# Nanobody mutations against a cupin protein

An arginine on one strand of the target offers a binder both a positive charge and a long flank to lie against. It belongs to a quercetin dioxygenase-like cupin family protein from Roseobacteraceae, shown here as what may be a single domain. All structures and changes in binding below are computed predictions, not experimental observations.

Target sequence: MTGAVVHIREADTRLDAWDDPARGRVNFRTLVDAEHGPSASIVQGIVEMRAGQVERRHHHDRPETGYVIEGEGFLLAGPDRVAIGAGDAVFVPAGLIHGWSAPDGPMRVLFTFAADRLSDVPYHWENA

Starting nanobody: EVQLVESGGGLVQAGGSLRLSCVASGIIDEYSILAWYRQPPGNERDWVATIGRKVQNYADSVKGRFTVSRDNAKNTLYLQMNSLEPEDTATYYCWDDFLNIWGQGTLVTVSS

Here is the predicted structure of the unmutated complex.
Amino acid sequence: MTGAVVHIREADTRLDAWDDPARGRVNFRTLVDAEHGPSASIVQGIVEMRAGQVERRHHHDRPETGYVIEGEGFLLAGPDRVAIGAGDAVFVPAGLIHGWSAPDGPMRVLFTFAADRLSDVPYHWENA
Amino acid sequence: EVQLVESGGGLVQAGGSLRLSCVASGIIDEYSILAWYRQPPGNERDWVATIGRKVQNYADSVKGRFTVSRDNAKNTLYLQMNSLEPEDTATYYCWDDFLNIWGQGTLVTVSS
């Protein structure tokens, strides 16, 4: 499959969800990874949050980027809250405890990881 | 250190009402998302309601019966529970997303 372009329409991807006290309440879509298509080294997805939703604080063993596609909310960065909105990009270093919060939502964020599969990215939740 | 303390639980007959309170021992940030969860006996903790600065959201099972509100001046979160059903029996917990802290819980028992 190397050498061929992969074209993914967001509408054709599966909407997944977390809805529990340990992880929070968010919806997400995996657009590009080796589990959902022929790709390598890059995971790309979209997290979708309605007003009042949160992805609880956690960290990864690798960096993450985010780009706010639409809406506004906050990146919870360790003890701080960083306001983010449409057009903003963020870089989260490996090991940095972070979360996502949409108190007045909605907010949609494109996320990326350096990994083959989203399932290969460990989530280490704070205060599980 | 900030603590959250729930109160107002008790025994009530089906069709009755209760109002729960969650009082913080310190300042609750105005941008915090505050939430109620409940844990039915022998089950996992389930989401009930969430309130941000302007918007409230409810689990389908409680819509129209429960109302969440907050009083930032008193650092207090409320849950008004009307038309209670036996299935609402649970320990109710409050949660603050920014502080990432839970209360100790208050037991609500709804009898037939």

Numbering runs sequentially along each chain, without an antibody scheme. Every mutation is in the binder, and each step is made from, and compared with, the best design so far.

## Step 1: D29E/Y31W/F98Q

Problem: In CDR1, D29 forms a salt bridge with target R81, and Y31 lies against target F74 and R81. In CDR3, F98 contacts target P79 and R81, and its backbone hydrogen-bonds to target R57. What does changing all three do?

Solution: The combination is computed to be unfavorable and yields no reliable pose. Disturbing three partners of R81 may be too much, but no single mutation can be blamed.

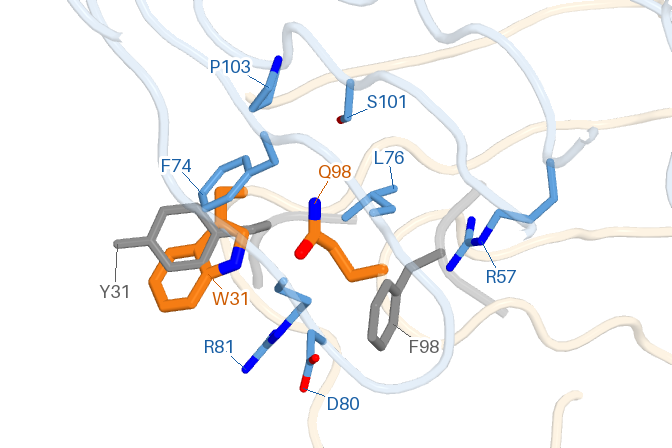
F98Q and Y31W near target R57, F74 and R81, with old side chains gray, new ones orange and target residues blue. The close-ups each come from a single predicted structure, whose polar contacts are dashed; only those that persist from model to model count as bonds in the text.

## Step 2: R53V

Problem: R53 in CDR2 meets target D104 through a salt bridge, close contact and a backbone hydrogen bond. How does a small, uncharged valine compare?

Solution: R53V is computed to be favorable and is kept. Valine retains the contact and backbone bond, while binder V55 gains both with D104. Binder Y37 leaves target P21. Letting CDR2 settle against D104 may be worth more than the salt bridge.

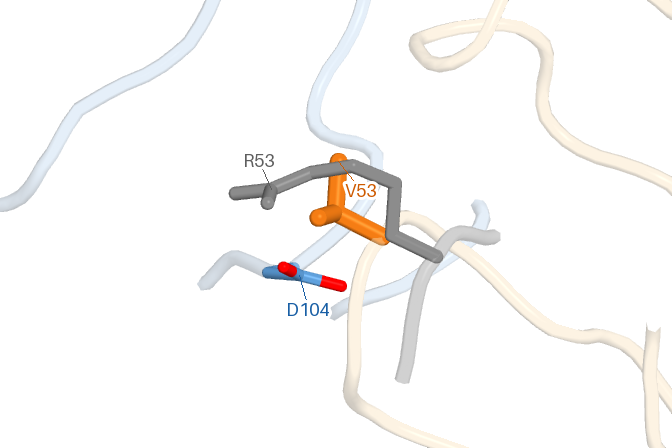
R53V beside target D104.

## Step 3: F98V

Problem: F98 now rests against target L76 and R81, with its backbone bonded to target R57. Can valine take the ring's place?

Solution: The swap is computed to be strongly unfavorable, with no dependable pose. Valine is hydrophobic too, but probably too short to cover the same surface.

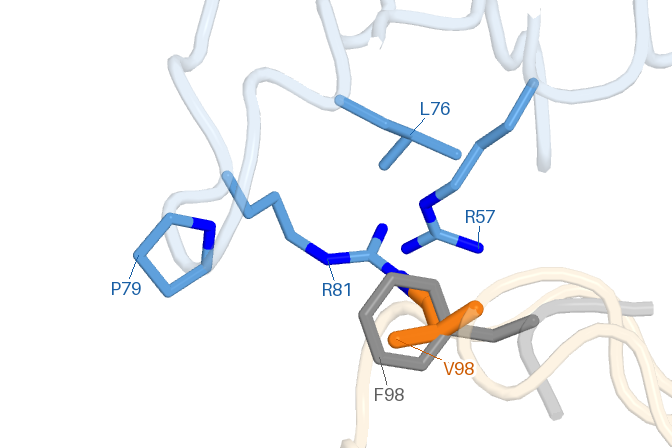
F98V with target R57, L76, P79 and R81.

## Step 4: D97M

Problem: D97 in CDR3 only grazes target V54 and S101. What happens with a longer, nonpolar methionine?

Solution: D97M is computed to be highly unfavorable, and the binder cannot be placed with confidence. Such light contacts do not explain the loss; the carboxylate may support polar interactions or the loop's shape.

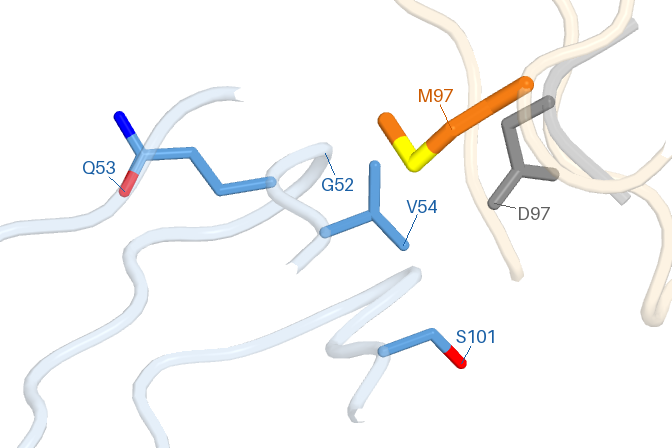
D97M, overlaid on the earlier pose, near target V54 and S101.

## Step 5: D97L

Problem: Leucine is closer in shape to D97, which sits at the edge of target V54 and S101. How does it fare?

Solution: This mutation is computed to be very unfavorable and gives no trustworthy pose. Since similar branching does not help, the aspartate's charge or polarity probably matters.

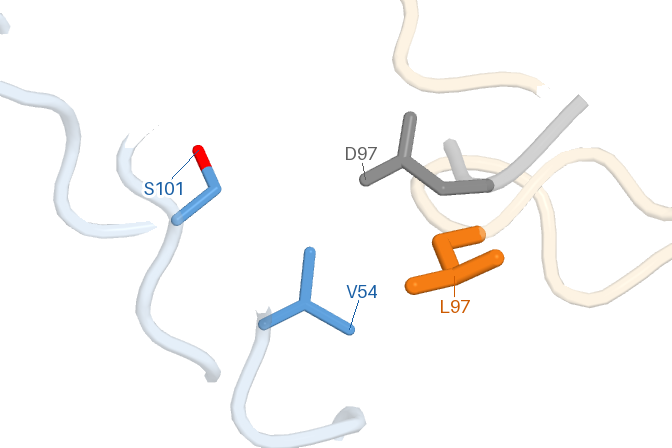
D97L beside target V54 and S101.

## Step 6: Y31I

Problem: The ring of Y31 lies against target F74 and R81. What is the effect of a branched aliphatic side chain?

Solution: Y31I is computed to be unfavorable, and its pose is uncertain. A flat ring may suit the neighboring phenylalanine and arginine better than isoleucine does.

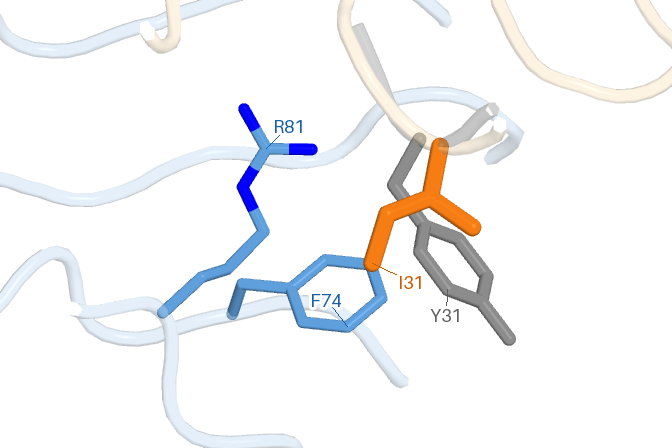
Y31I with target F74 and R81.

## Step 7: G52R

Problem: Binder G52, in CDR2, brushes target P103 and D104. What follows from placing arginine near that acidic residue?

Solution: The change is computed to be strongly unfavorable, and no reliable pose emerges. The loop may need glycine's small size or backbone freedom, whatever the attraction between charges.

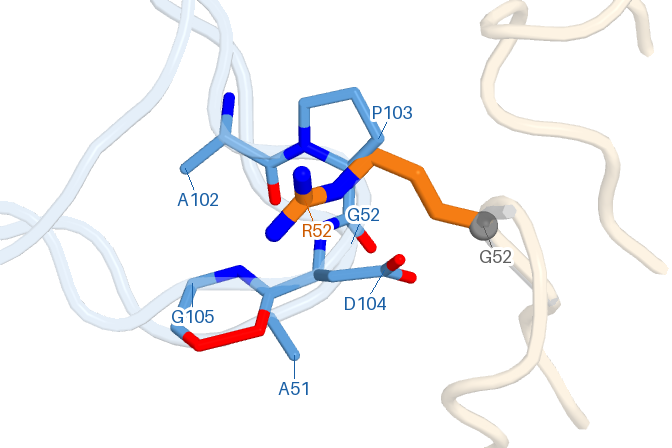
G52R, overlaid on the earlier pose, near target P103, D104 and G105.

## Step 8: Y31N

Problem: Y31 still contacts target F74 and R81. How does a small, polar asparagine compare?

Solution: Y31N is computed to be unfavorable. N31 touches F74 and makes a backbone hydrogen bond to R81, binder S32 also bonds to R81, and F98 reaches target D80. These additions apparently do not repay the lost aromatic surface.

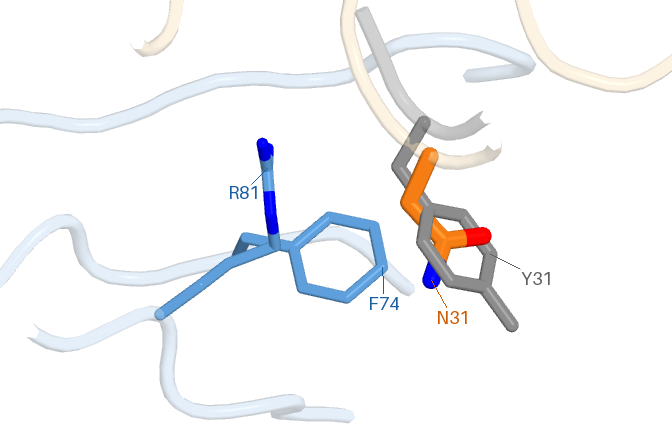
Y31N beside target F74 and R81.

## Step 9: I33V/V53R/D97F

Problem: I33 in CDR1 contacts target G52 and P103. V53 touches target D104 and bonds to it through the backbone, while D97 skims target V54 and S101. What do these three replacements do together?

Solution: The set is computed to be highly unfavorable and leaves the pose unresolved. Losing D97 could suffice, given steps 4 and 5, but the effects cannot be separated.

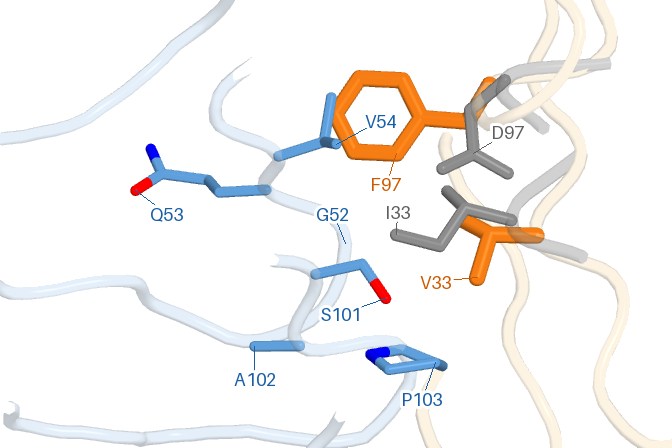
D97F and I33V, overlaid on the earlier pose, near target G52, V54, S101 and P103.

## Step 10: I33W

Problem: I33 sits against target G52 and P103. What does the much larger tryptophan do there?

Solution: I33W is computed to be very unfavorable, with no dependable placement of the binder. The rigid double ring probably crowds this stretch of the target.

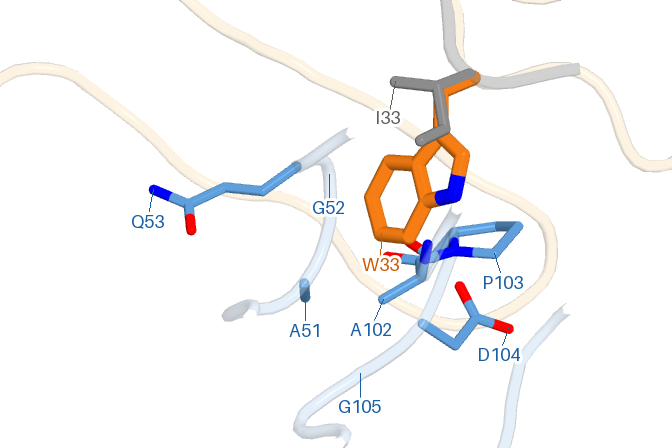
I33W, overlaid on the earlier pose, near target G52, Q53 and P103.

## Step 11: I33L

Problem: Leucine has the same atoms as I33 but branches farther from the backbone. How does it fare against target G52 and P103?

Solution: I33L is computed to be favorable and joins R53V in the best design so far. L33 keeps both contacts and adds target Q53 and V54. Binder S32 gains a hydrogen bond to target R81, and F98 reaches target P79 and D80. The shifted branch seems to fit the strand more closely.

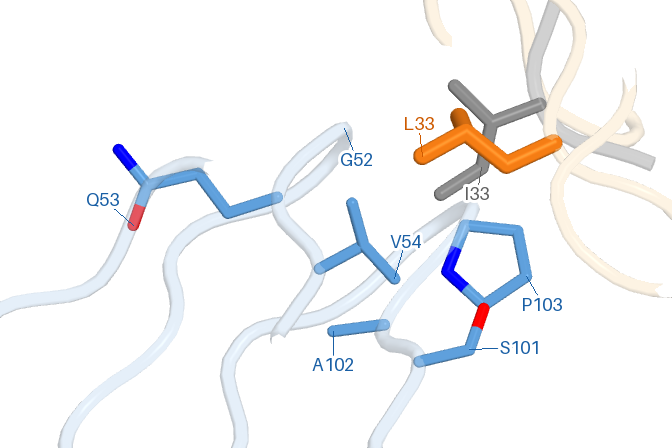
I33L with target G52, Q53, V54 and P103.

## Step 12: Y31D

Problem: Y31 now contacts target F74 and R81 and also bonds to R81 through its backbone. What does a negative charge do here?

Solution: Y31D is computed to be unfavorable. D31 only grazes target F74 and P103 and forms no salt bridge with R81. Binder D97 gains a salt bridge and backbone bond with target R57, and F98 meets F74. However, S32 loses its bond to R81, L33 leaves target V54, and V53 rests less closely on target D104. In this setting, removing the ring seems to unsettle its neighbors.

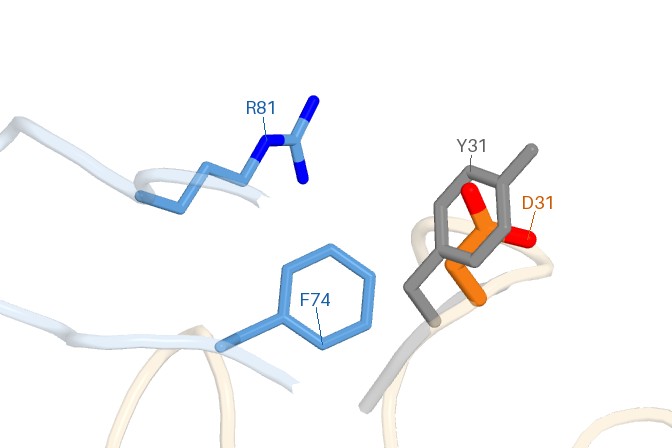
Y31D beside target F74 and R81.

## Step 13: K54M/V55S/D97S

Problem: In CDR2, K54 and V55 both make backbone hydrogen bonds to target D104, and V55 also lies against it and target A51. D97 hydrogen-bonds to target S101. What results from replacing all three?

Solution: Together they are computed to be strongly unfavorable, and no credible pose is found. Removing D97 is again a suspect, though the CDR2 mutations may contribute.

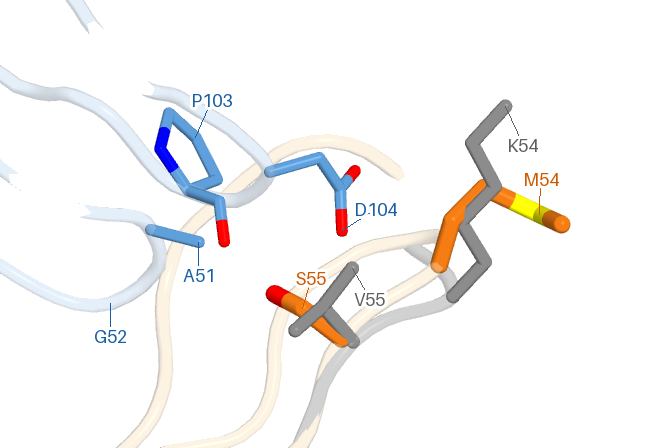
V55S and K54M, overlaid on the earlier pose, near target A51, P103 and D104.

## Step 14: L99Y

Problem: L99 in CDR3 has no consistent contact with the target. What difference does tyrosine make?

Solution: L99Y is computed to be favorable and is carried forward. Y99 only brushes target E126 and N127. Meanwhile, binder S32 and F98 lose contacts with target R81, and V53 rests less closely on target D104. The contacts do not explain the gain.

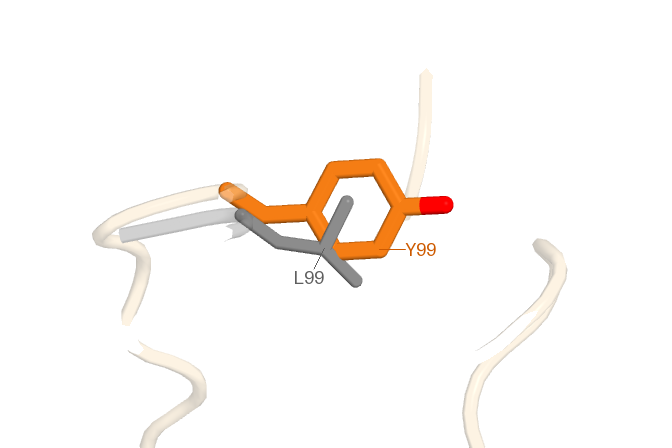
L99Y, with no target residue near enough to be drawn.

## Step 15: V53R

Problem: V53 now holds target D104 only by a backbone hydrogen bond. How does the original arginine compare in this setting?

Solution: The reversal is computed to be unfavorable. R53 lies against D104 and restores the salt bridge, while binder Y37 regains target P21 and F98 regains target R81. But R53 lacks the backbone bond, and V55 loses both its interactions with D104. As in step 2, the hold from position 55 appears more valuable.

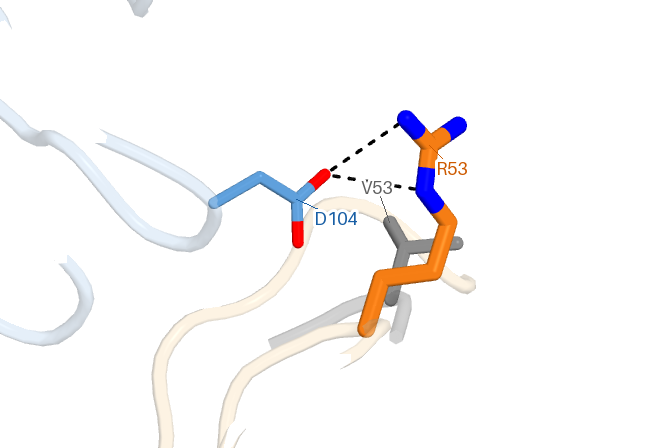
V53R beside target D104.

## Step 16: Y31D/V53R/V55R

Problem: Y31 contacts target F74. V53 and V55 make backbone bonds to target D104, and V55 also lies against it and target A51. What happens when all three become charged?

Solution: The trio is computed to be favorable and becomes the best design so far. D31 touches F74, both arginines make backbone bonds to D104, and R55 lies against it, leaving A51. Y31D and V53R were each predicted to hurt alone, so context evidently matters. R55 may preserve the hold on D104 that step 15 lost, but V55R is never tested separately.

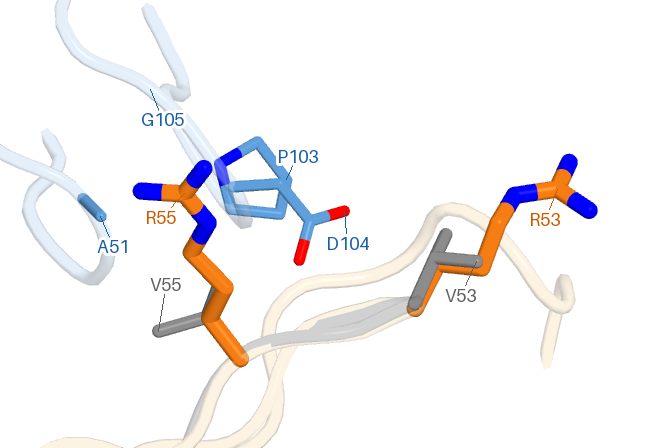
V55R and V53R near target A51, P103, D104 and G105.

## Step 17: L33I/Q56P/Y99R

Problem: L33 contacts target G52, Q53, V54 and P103. Binder Q56 in CDR2 has no lasting target contact, and Y99 skims target E126 and N127. What is the combined effect of replacing them?

Solution: This set is computed to be highly unfavorable, without a reliable pose. It reverses step 11, removes the tyrosine from step 14 and adds a proline that could distort CDR2. Any of these might contribute.

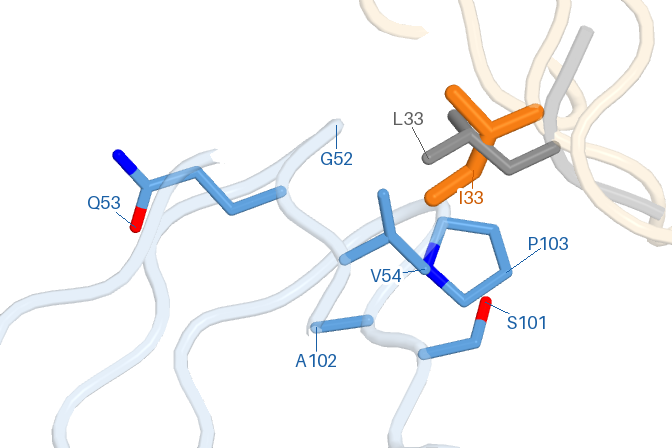
L33I with target G52, Q53, V54 and P103.

## The resulting design

The best design overall comes from step 16. It carries Y31D/I33L/V55R/L99Y, with position 53 back to arginine. Relative to the start, it is computed to be strongly favorable, and its interface is predicted with confidence.

Final nanobody: EVQLVESGGGLVQAGGSLRLSCVASGIIDEDSLLAWYRQPPGNERDWVATIGRKRQNYADSVKGRFTVSRDNAKNTLYLQMNSLEPEDTATYYCWDDFYNIWGQGTLVTVSS

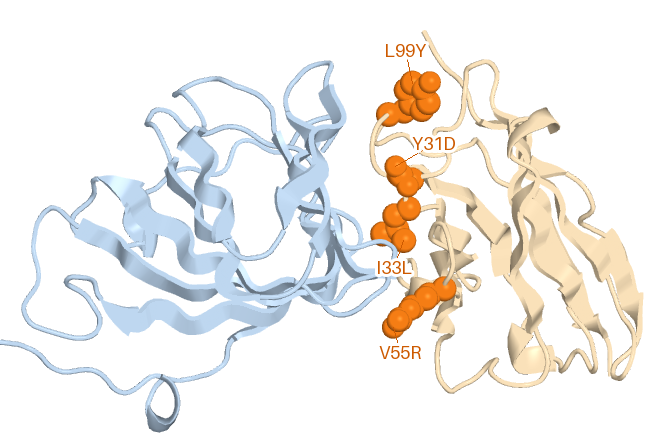
The whole final complex, with the target pale blue, the binder pale orange and side chains that differ from the start as orange spheres.

## What this target wants from a binder

The predictions favor acidic partners for target R81: binder D29 and D97 both form salt bridges with it in the final model, and D97 also hydrogen-bonds to target S101. They favor leucine at binder position 33, against target G52, Q53, V54 and P103, and phenylalanine at 98, against target P79 and D80. At target D104, backbone hydrogen bonds from binder positions 53 to 55 seem to matter more than a salt bridge.

Tyrosine is preferred to leucine at binder position 99, for unclear reasons. At 31, tyrosine beats every single replacement tried, and aspartate is favored only alongside R53 and R55.

Several unmutated residues complete the modelled interface. Binder W95 lies against target V54 and R56, and binder N100 hydrogen-bonds to target R56, E126 and N127. Framework R45 and W102 meet target P21, and W47 meets target R25.

The predictions argue against nonpolar replacements for D97, shrinking F98 to valine, tryptophan at position 33 and arginine in place of binder G52.